How can an antibody hold a surface where greasy side chains lie among charged residues and exposed loop backbone? It has to cover the nonpolar patches without stranding polar groups away from water. That is the problem posed by this rhodanese-like domain-containing protein from Lachnoclostridium edouardi.

Target sequence: MMAYPTITMAYLDMWLERGENMQVIDLRNRESYMQGHFYGAINIPFEELEERIKELPINKILIFYCSRGSKSMLACNRLSRSGYQVVNVANGFHLYRGKYTATGL

Starting antibody Fv: VH: EVQLVESGGGLVQPGGSLRLSCAASGFTISKYVMHWVRQAPGKGLEWVASIRPSHDITSYADSVKGRFTISADTSKNTAYLQMNSLRAEDTAVYYCARDPTRFTIENLIPGYFHYWGQGTLVTVSS VL: DIQMTQSPSSLSASVGDRVTITCRASQSIGNNLAWYQQKPGKAPKLLIYSASTLQSGVPSRFSGSRSGTDFTLTISSLQPEDFATYYCQQSGKDDTFTFGQGTKVEIK

This is the structural model for those sequences.
């Protein structure tokens, strides 16, 4: 019965501006991440998430996005069952029109 | 009802070792981050170590890195603090603590110590 | 590492006084600051989280605020049960959870 919030990328801009204790995780492939991602996001492609779980910070709100929203929902489903505080971004990064983008690593 | 009960404190000589236990009830520790916070007699609070048991993710204060190890046994719903190479300045009451129960879009609340045990005293003295 | 500098270290006040306690973070931590109350022989009690949000069951005379890296706990009208030591604690950086040194509020 534990649900996780789903937000849009615009709401994420607001959390960044408030300095919320969060870590944004980009689940897309490396090429997509390097071409543009949300400011401060780290790249853990969805297929690598289970193997790279120890890279996650111990006690931050974890915010997942992918290209269109399906993989981020799967990640949130899995991690919420392990007690992580997770947030799903609906519709993924491809709809992002805000100012908080970065390129490269 | 959430309860945290620390045990394992006692008198130990410098250079010695001690293992503290934090037995949890009313919740499942694998769904939370567990913490150790200490307080030397007459002094303030000092965070020591934290663990997310579900994936054994840990963090330590600089003052204890390399000497202390936090761990958890989810089958016993218990967190542990293994303290090695003990020094006089490690003398303190050691508290176990847990993060808040939930968060909302309006209140993102990681890393605050809502539930505390009553503490167990460790005395390091020759 | 983030250092939390809390001031004053102690203060004397009378019932009914307005009390202000401050913490300064050595670098930006956003709103990721909590305030605790501790009475002798007891575990600390969470009062305020996210800089300004009151924990459930905490009286409304307690409030918190932030200006940049400066954080303030205010008790608008001190009550007899408020004589205690108060601590701030950050959780906004480096997966660490550092406390200020504490402020002891004593009866004048």
């Amino acid at each position: 019965m534990m649900a996780y919030p789903t937000i849009t990328m615009a709401y994420l801009d607001m959390w960044l501006e408030r300095g919320e204790n969060m870590q944004v995780i980009d689940l897309r492939n490396r090429e997509s991440y390097m071409q543009g991602h949300f400011y401060g996001a780290i790249n853990i492609p969805f297929e690598e998430l289970e193997e790279r779980i120890k890279e996650l910070p111990i006690n931050k709100i974890l915010i997942f996005y992918c290209s269109r929203g399906s993989k981020s929902m799967l990640a949130c489903n899995r991690l919420s069952r392990s007690g992580y505080q997770v947030v799903n971004v609906a519709n993924g990064f491809h709809l992002y029109r805000g100012k908080y983008t970065a390129t490269g690593l | 009802e959430v309860q945290l009960v620390e045990s394992g404190g006692g008198l130990v000589q410098p250079g010695g070792s001690l293992r503290l236990s934090c037995a949890a009830s009313g919740f499942t520790i694998s769904k939370y981050v567990m913490h150790w916070v200490r307080q030397a007699p007459g002094k303030g609070l000092e965070w020591v170590a934290s663990i997310r048991p579900s994936h054994d993710i840990t963090s330590y204060a600089d003052s204890v890195k390399g000497r202390f190890t936090i761990s958890a046994d989810t089958s016993k719903n218990t967190a542990y603090l293994q303290m090695n190479s003990l020094r006089a300045e490690d003398t303190a009451v050691y508290y176990c603590a847990r993060d808040p129960t939930r968060f909302t879009i309006e209140n993102l609340i990681p890393g605050y110590f809502h539930y505390w045990g009553q503490g167990t005293l460790v005395t390091v003295s020759s | 590492d983030i250092q939390m500098t809390q001031s004053p270290s102690s203060l004397s006040a009378s019932v009914g006084d307005r009390v202000t306690i401050t913490c300064r973070a050595s670098q930006s931590i956003g709103n990721n600051l909590a305030w605790y109350q501790q009475k002798p022989g007891k575990a600390p009690k969470l009062l305020i989280y996210s800089a300004s949000t009151l924990q459930s069951g905490v009286p409304s005379r307690f409030s918190g605020s932030r200006s940049g890296t400066d954080f303030t706990l205010t008790i608008s009208s001190l009550q007899p049960e408020d004589f205690a030591t108060y601590y701030c604690q950050q959780s906004g950086k480096d997966d660490t959870f550092t406390f200020g040194q504490g402020t002891k509020v004593e009866i004048k």

All structures and binding effects described here are computed, not measured. Residues are numbered sequentially along each chain; antibody residues are marked VH or VL, and the rest belong to the target.

Should VH Ser50→Tyr/Ile57→Leu be a priority when choosing binders to make? In the starting design, the current lead, VH Ser50 grazes Ile58, and VH Ile57 rests against Lys54, Ile58 and Tyr84. No: predicted binding falls sharply. The candidate has no reliable pose, so crowding near Ile58 is only a guess.

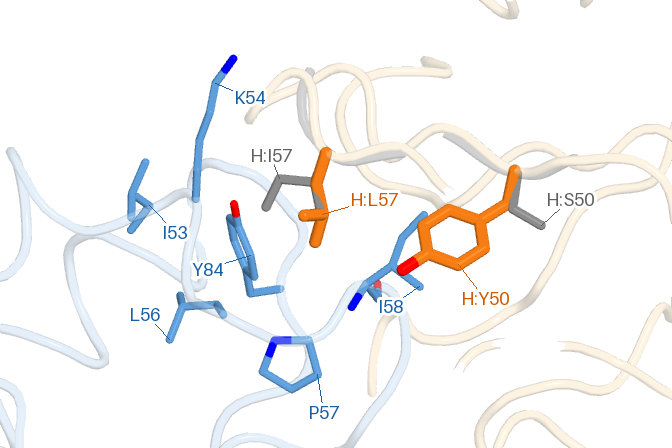
VH Ser50→Tyr/Ile57→Leu laid onto the earlier pose near Lys54, Ile58 and Tyr84, with old side chains gray, new ones orange and target residues blue. Only one of the repeated predictions is pictured each time, with dashes for its possible hydrogen bonds; the text goes by what most predictions agree on, which may be fewer bonds.

Could VH Ile57→Phe/Pro110→Glu with VL Gly92→Gln cost the antibody some grip? VH Ile57 covers Lys54, Ile58 and Tyr84, VH Pro110 meets Asn59, Lys60 and Ile61, and VL Gly92 skims Asn21 and Lys60. Yes, the predicted grip loosens greatly. No trustworthy complex emerges to show which substitution is responsible.

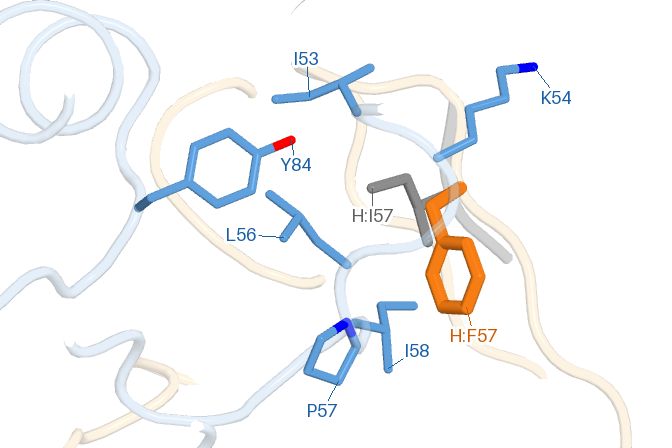
VH Ile57→Phe laid onto the earlier pose beside Lys54, Ile58 and Tyr84.

Does VH Lys31→Asn/Arg52→Met leave binding intact? VH Lys31 hydrogen-bonds to the Arg81 backbone, while VH Arg52 bonds to the backbone of Ile58 and Gly83 and leans on Tyr84. No, it severely impairs modelled binding. The pose is uncertain, but methionine cannot supply arginine's hydrogen-bond donors, a plausible cost.

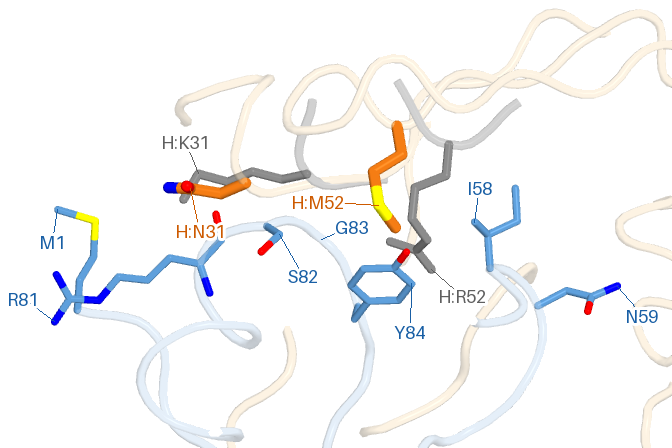
VH Lys31→Asn/Arg52→Met with Ile58, Arg81, Gly83 and Tyr84.

Is the VH Arg52→Leu/Pro110→Ala candidate predicted to bind less well than the current lead? The arginine bonds to the backbone of Ile58 and Gly83, and the proline sits against Asn59, Lys60 and Ile61. Yes, it is expected to bind far less well. Leucine touches Ile58, Gly83 and Tyr84 without bonding, and alanine loses Ile61. The VH His55 bond to Tyr84 and the VL Ser91 bond to Asn21 vanish, although VL Asn32 gains one to Asn21. The weakened polar network probably contributes.

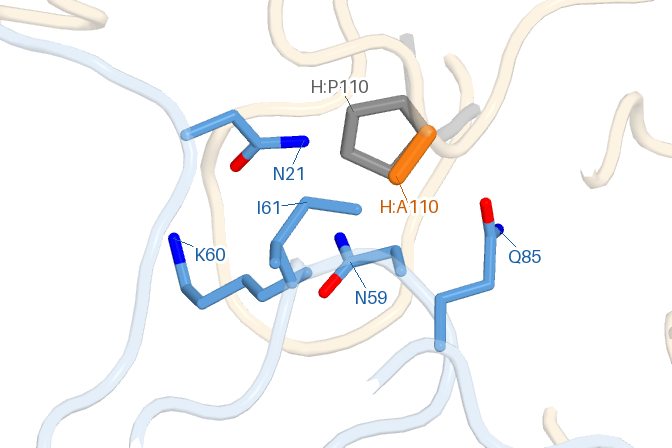
VH Pro110→Ala near Asn59, Lys60 and Ile61.

How does VH Ser50→Arg/Thr58→Met/Pro110→Gly change binding? VH Ser50 and VH Thr58 only brush Ile58, while VH Pro110 contacts Asn59 through Ile61. It badly erodes predicted binding. With no dependable pose, extra bulk near Ile58 and a floppier CDR-H3 loop are both possible causes.

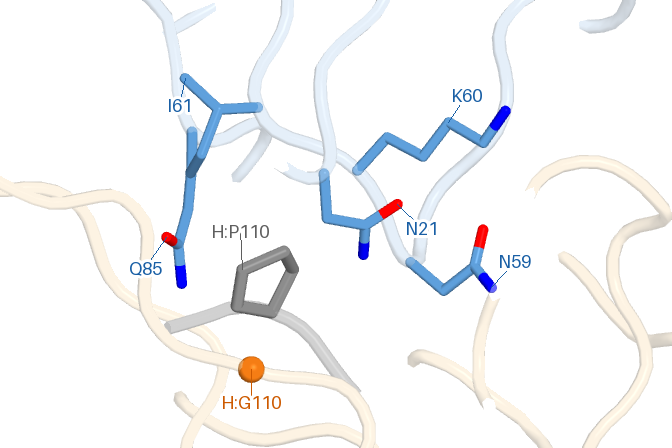
VH Pro110→Gly beside Asn59, Lys60 and Ile61.

Does VH Lys31→Ser with VL Gly30→Met deserve priority? The lysine bonds to the Arg81 backbone, and the glycine lies at the fringe of Arg18 and Gly19. No, computed binding falls. Methionine settles against Arg18 and Gly19, but serine merely grazes Gly83. The added contact may not repay the lost hydrogen bond.

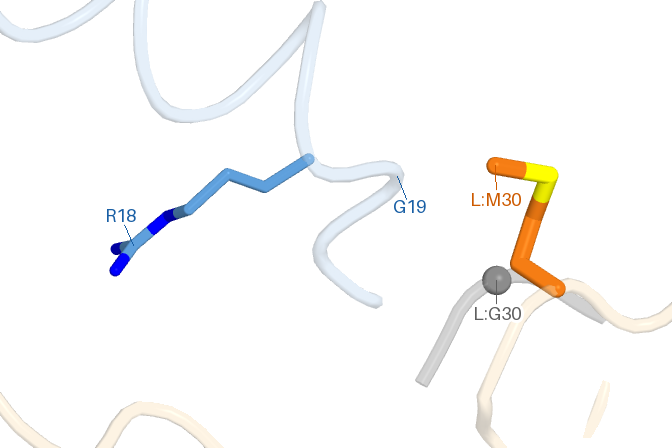
VL Gly30→Met next to Arg18 and Gly19.

Could VH Arg52→Met/His55→Leu/Phe103→Leu weaken the hold? VH Arg52 bonds to the target backbone, VH His55 touches Ile53 and bonds to Tyr84, and VH Phe103 spans Pro5, Ile61, Gln85 and Val87. Yes, the predicted hold is much weaker. No pose is credible, though removing hydrogen bonds and an aromatic ring together likely undermines separate anchors.

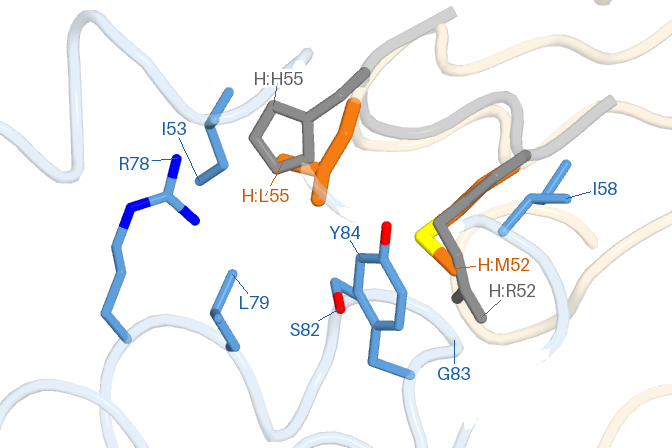
VH Arg52→Met/His55→Leu among Ile53, Ile58, Gly83 and Tyr84.

Does binding survive VH Ile109→Thr with VL Ser91→Val? The isoleucine hardly reaches Ile61 and Gln85, and the serine's backbone bonds to Asn21. Yes, and predicted binding improves, making this candidate the current lead. Threonine has no persistent target contact and valine only brushes Asn21, so the contacts do not explain the gain.

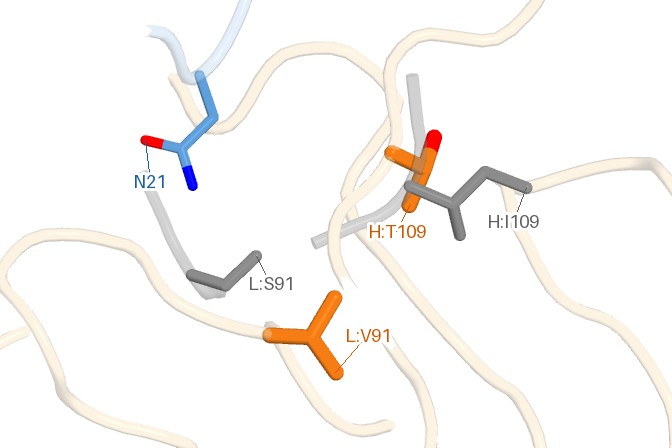
VH Ile109→Thr and VL Ser91→Val, with Asn21.

Is VH Arg52→Leu/Pro100→Asn expected to be a poorer binder than the current lead? The arginine again bonds to the Ile58 and Gly83 backbone, and the proline just reaches Gln85. Yes, it is predicted to be poorer. Leucine offers only nonpolar contact, and a salt bridge from VH Asp56 to Lys54 disappears. New bonds from the VH Asn100 backbone and VH Asp99 to Gln85, and from VH Ser54 to Ser82, apparently fail to compensate.

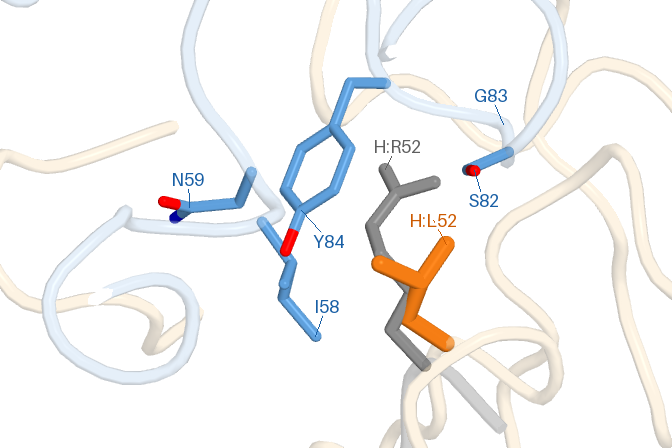
VH Arg52→Leu with Ile58, Gly83 and Tyr84.

What does VH Ile105→Val with VL Asn32→Ser/Phe97→Ile do to binding? VH Ile105 lies against Pro5, Tyr11 and Trp15, VL Asn32 against Asn21, and VL Phe97 against Ile58 and Asn59. It boosts modelled binding, and this candidate becomes the current lead. Valine keeps the hydrophobic patch and adds Ile7, serine bonds to Glu20 and the Asn21 backbone, and isoleucine retains Asn59. VH Ser50 gains a bond to Asn59, while VH Arg52 loses its bond to Ile58. Smaller side chains may seat the antibody more snugly, though none can be credited alone.

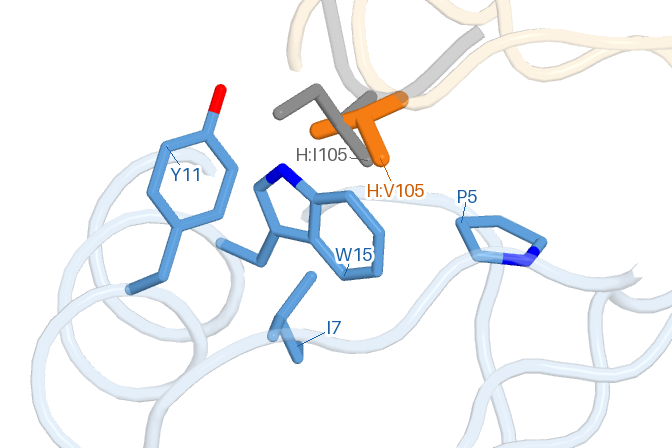
VH Ile105→Val beside Pro5, Ile7, Tyr11 and Trp15.

Should VH Asp99→Pro/Pro110→Ala be prioritized? The aspartate has no lasting target contact, and VH Pro110 now touches Lys60, Ile61 and Gln85. Yes, predicted binding rises, and both substitutions enter the current lead. VH Pro99 stays clear of the target, while VH Ala110 keeps Lys60 and Ile61 and bonds through its backbone to Asn21 and Gln85. VL Asn31 gains a backbone bond to Gly19, though the VH Ser50 bond goes. Replacing proline frees a backbone NH, which may help. Yet the same alanine appeared in a candidate predicted to be much weaker, alongside VH Arg52→Leu, so context seems to matter.

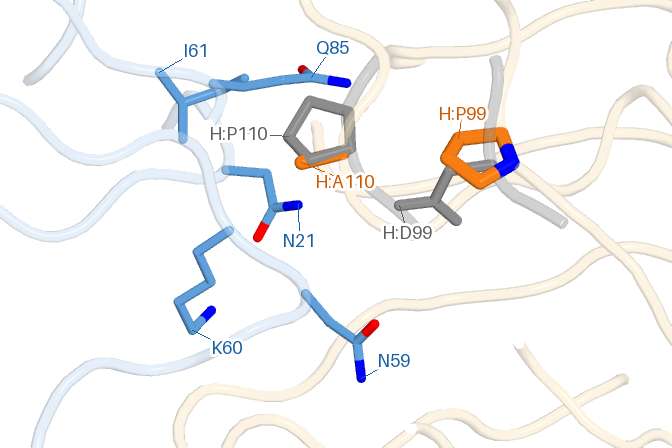
VH Asp99→Pro/Pro110→Ala near Asn21, Lys60, Ile61 and Gln85.

Might VH Ile57→Arg/Thr104→Ile loosen the grip? VH Ile57 now nestles against Ile53, Lys54 and Ile58, and VH Thr104 skims Pro5. Yes, the computed grip loosens greatly. Arginine bonds to the backbone of Lys54 and Leu56 but gives up Ile53, and the new isoleucine finds no stable partner. VH Phe103 comes away from Pro5, Ile61 and Gln85, which probably outweighs the new bonds.

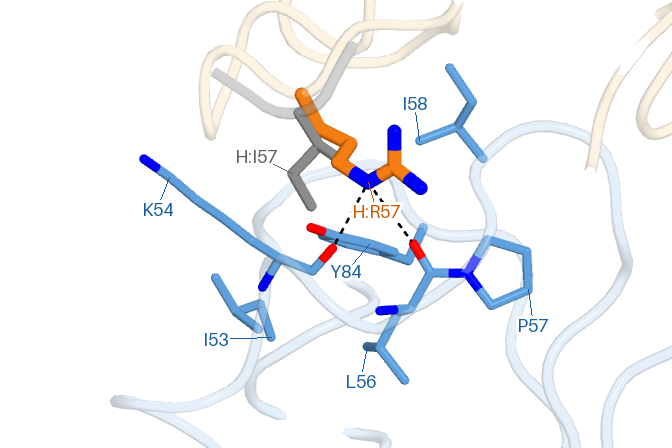
VH Ile57→Arg beside Ile53, Lys54, Leu56 and Ile58.

Is binding preserved by VH Phe103→Ile with VL Gly30→Asp? The phenylalanine covers Pro5, Ile61, Gln85 and Val86, and the glycine lightly touches Arg18 and Gly19. No, predicted binding is impaired. Aspartate meets Gly19, isoleucine misses Val86, and VH Val105 loses Pro5 and Trp15. The broad ring may help seat this whole stretch of CDR-H3.

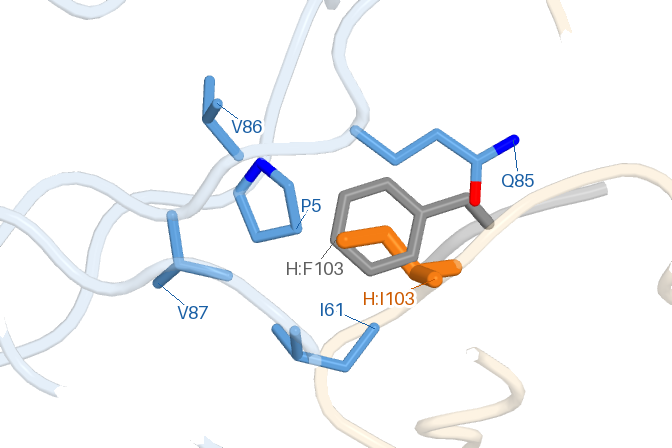
VH Phe103→Ile with Pro5, Ile61, Gln85 and Val86.

Is the VH Thr109→Ser/Ala110→Trp candidate predicted to bind less well than the current lead? The threonine by now bonds to Gln85, while the alanine bonds to Asn21 and Gln85 and touches Lys60 and Ile61. Yes, its computed binding is weaker. Tryptophan keeps the Asn21 bond, adds one to the Ile58 backbone and spreads over Asn59 through Ile61 and Gln85, but serine drifts free. Neither position still bonds to Gln85, a loss that wider contact seemingly cannot offset.

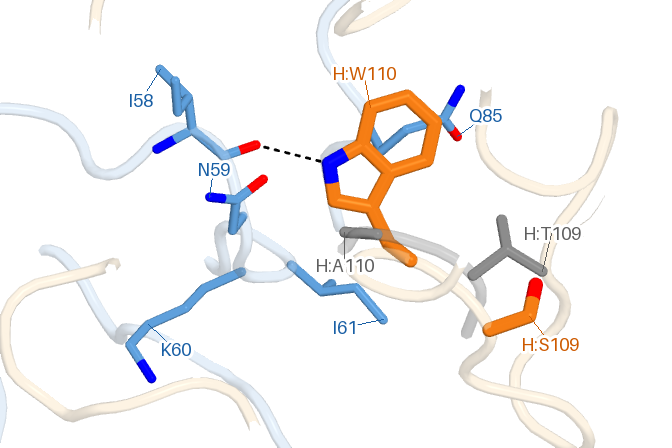
VH Thr109→Ser/Ala110→Trp among Ile58, Asn59, Lys60, Ile61 and Gln85.

How does VH Ile57→Glu/Thr104→Phe affect binding? The isoleucine contacts Ile53, Lys54 and Ile58, and the threonine grazes Pro5. It erodes predicted binding. Glutamate bonds to Tyr84 but leaves Ile53, and the new phenylalanine makes no sustained contact. VH Arg52 trades its Gly83 bond for one to Pro57, and VH Phe103 loses Pro5 and Ile61 as VH Arg102 moves onto Pro5 and Val86. Both loops appear to shift into a poorer fit.

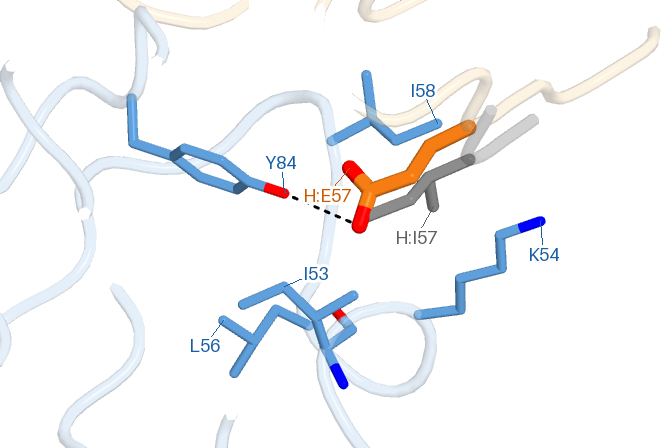
VH Ile57→Glu near Ile53, Lys54, Ile58 and Tyr84.

The best design overall carries VH Asp99→Pro/Ile105→Val/Ile109→Thr/Pro110→Ala and VL Asn32→Ser/Ser91→Val/Phe97→Ile. It is predicted to bind far better than the start, with a confidently modelled interface.

Final sequence: VH: EVQLVESGGGLVQPGGSLRLSCAASGFTISKYVMHWVRQAPGKGLEWVASIRPSHDITSYADSVKGRFTISADTSKNTAYLQMNSLRAEDTAVYYCARPPTRFTVENLTAGYFHYWGQGTLVTVSS VL: DIQMTQSPSSLSASVGDRVTITCRASQSIGNSLAWYQQKPGKAPKLLIYSASTLQSGVPSRFSGSRSGTDFTLTISSLQPEDFATYYCQQVGKDDTITFGQGTKVEIK

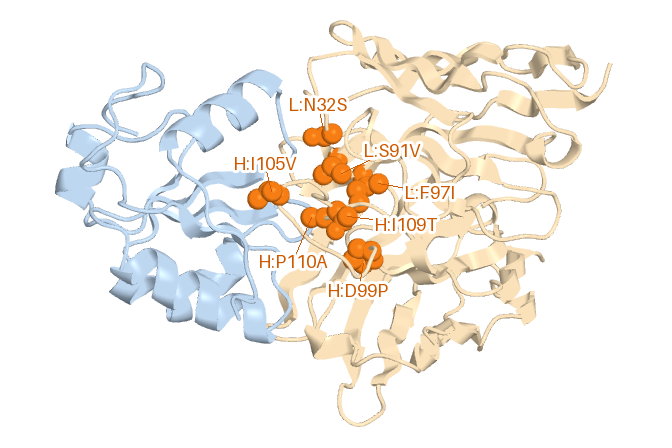
The whole final complex, with the target pale blue, the antibody pale orange and side chains that differ from the start as orange spheres.

The predictions favor hydrogen-bond donors facing the target's Arg81 to Tyr84 stretch: VH Lys31, Arg52, Ser54 and His55. They favor isoleucine at VH 57 against Ile53, Lys54 and Ile58. In CDR-H3, they favor an aromatic VH Phe103 over Pro5 and Ile61, aliphatic VH Val105 and Leu108 against Trp15, and compact VH Thr109 and Ala110 bonding to Gln85. Across the site, VL Asn31 bonds to Gly19 and Glu20, VL Asp95 bonds to the backbone of Ile58 and Asn59, and modestly sized VL Ser32, Val91 and Ile97 fit against Asn21 or Asn59.

The same predictions argue against nonpolar replacements for VH Arg52, aliphatic ones for VH Phe103, the tested alternatives to VH Ile57, and added bulk at VH 50, 104 or 110 or VL 30. Every substitution came with others, so these preferences remain inferences from combinations.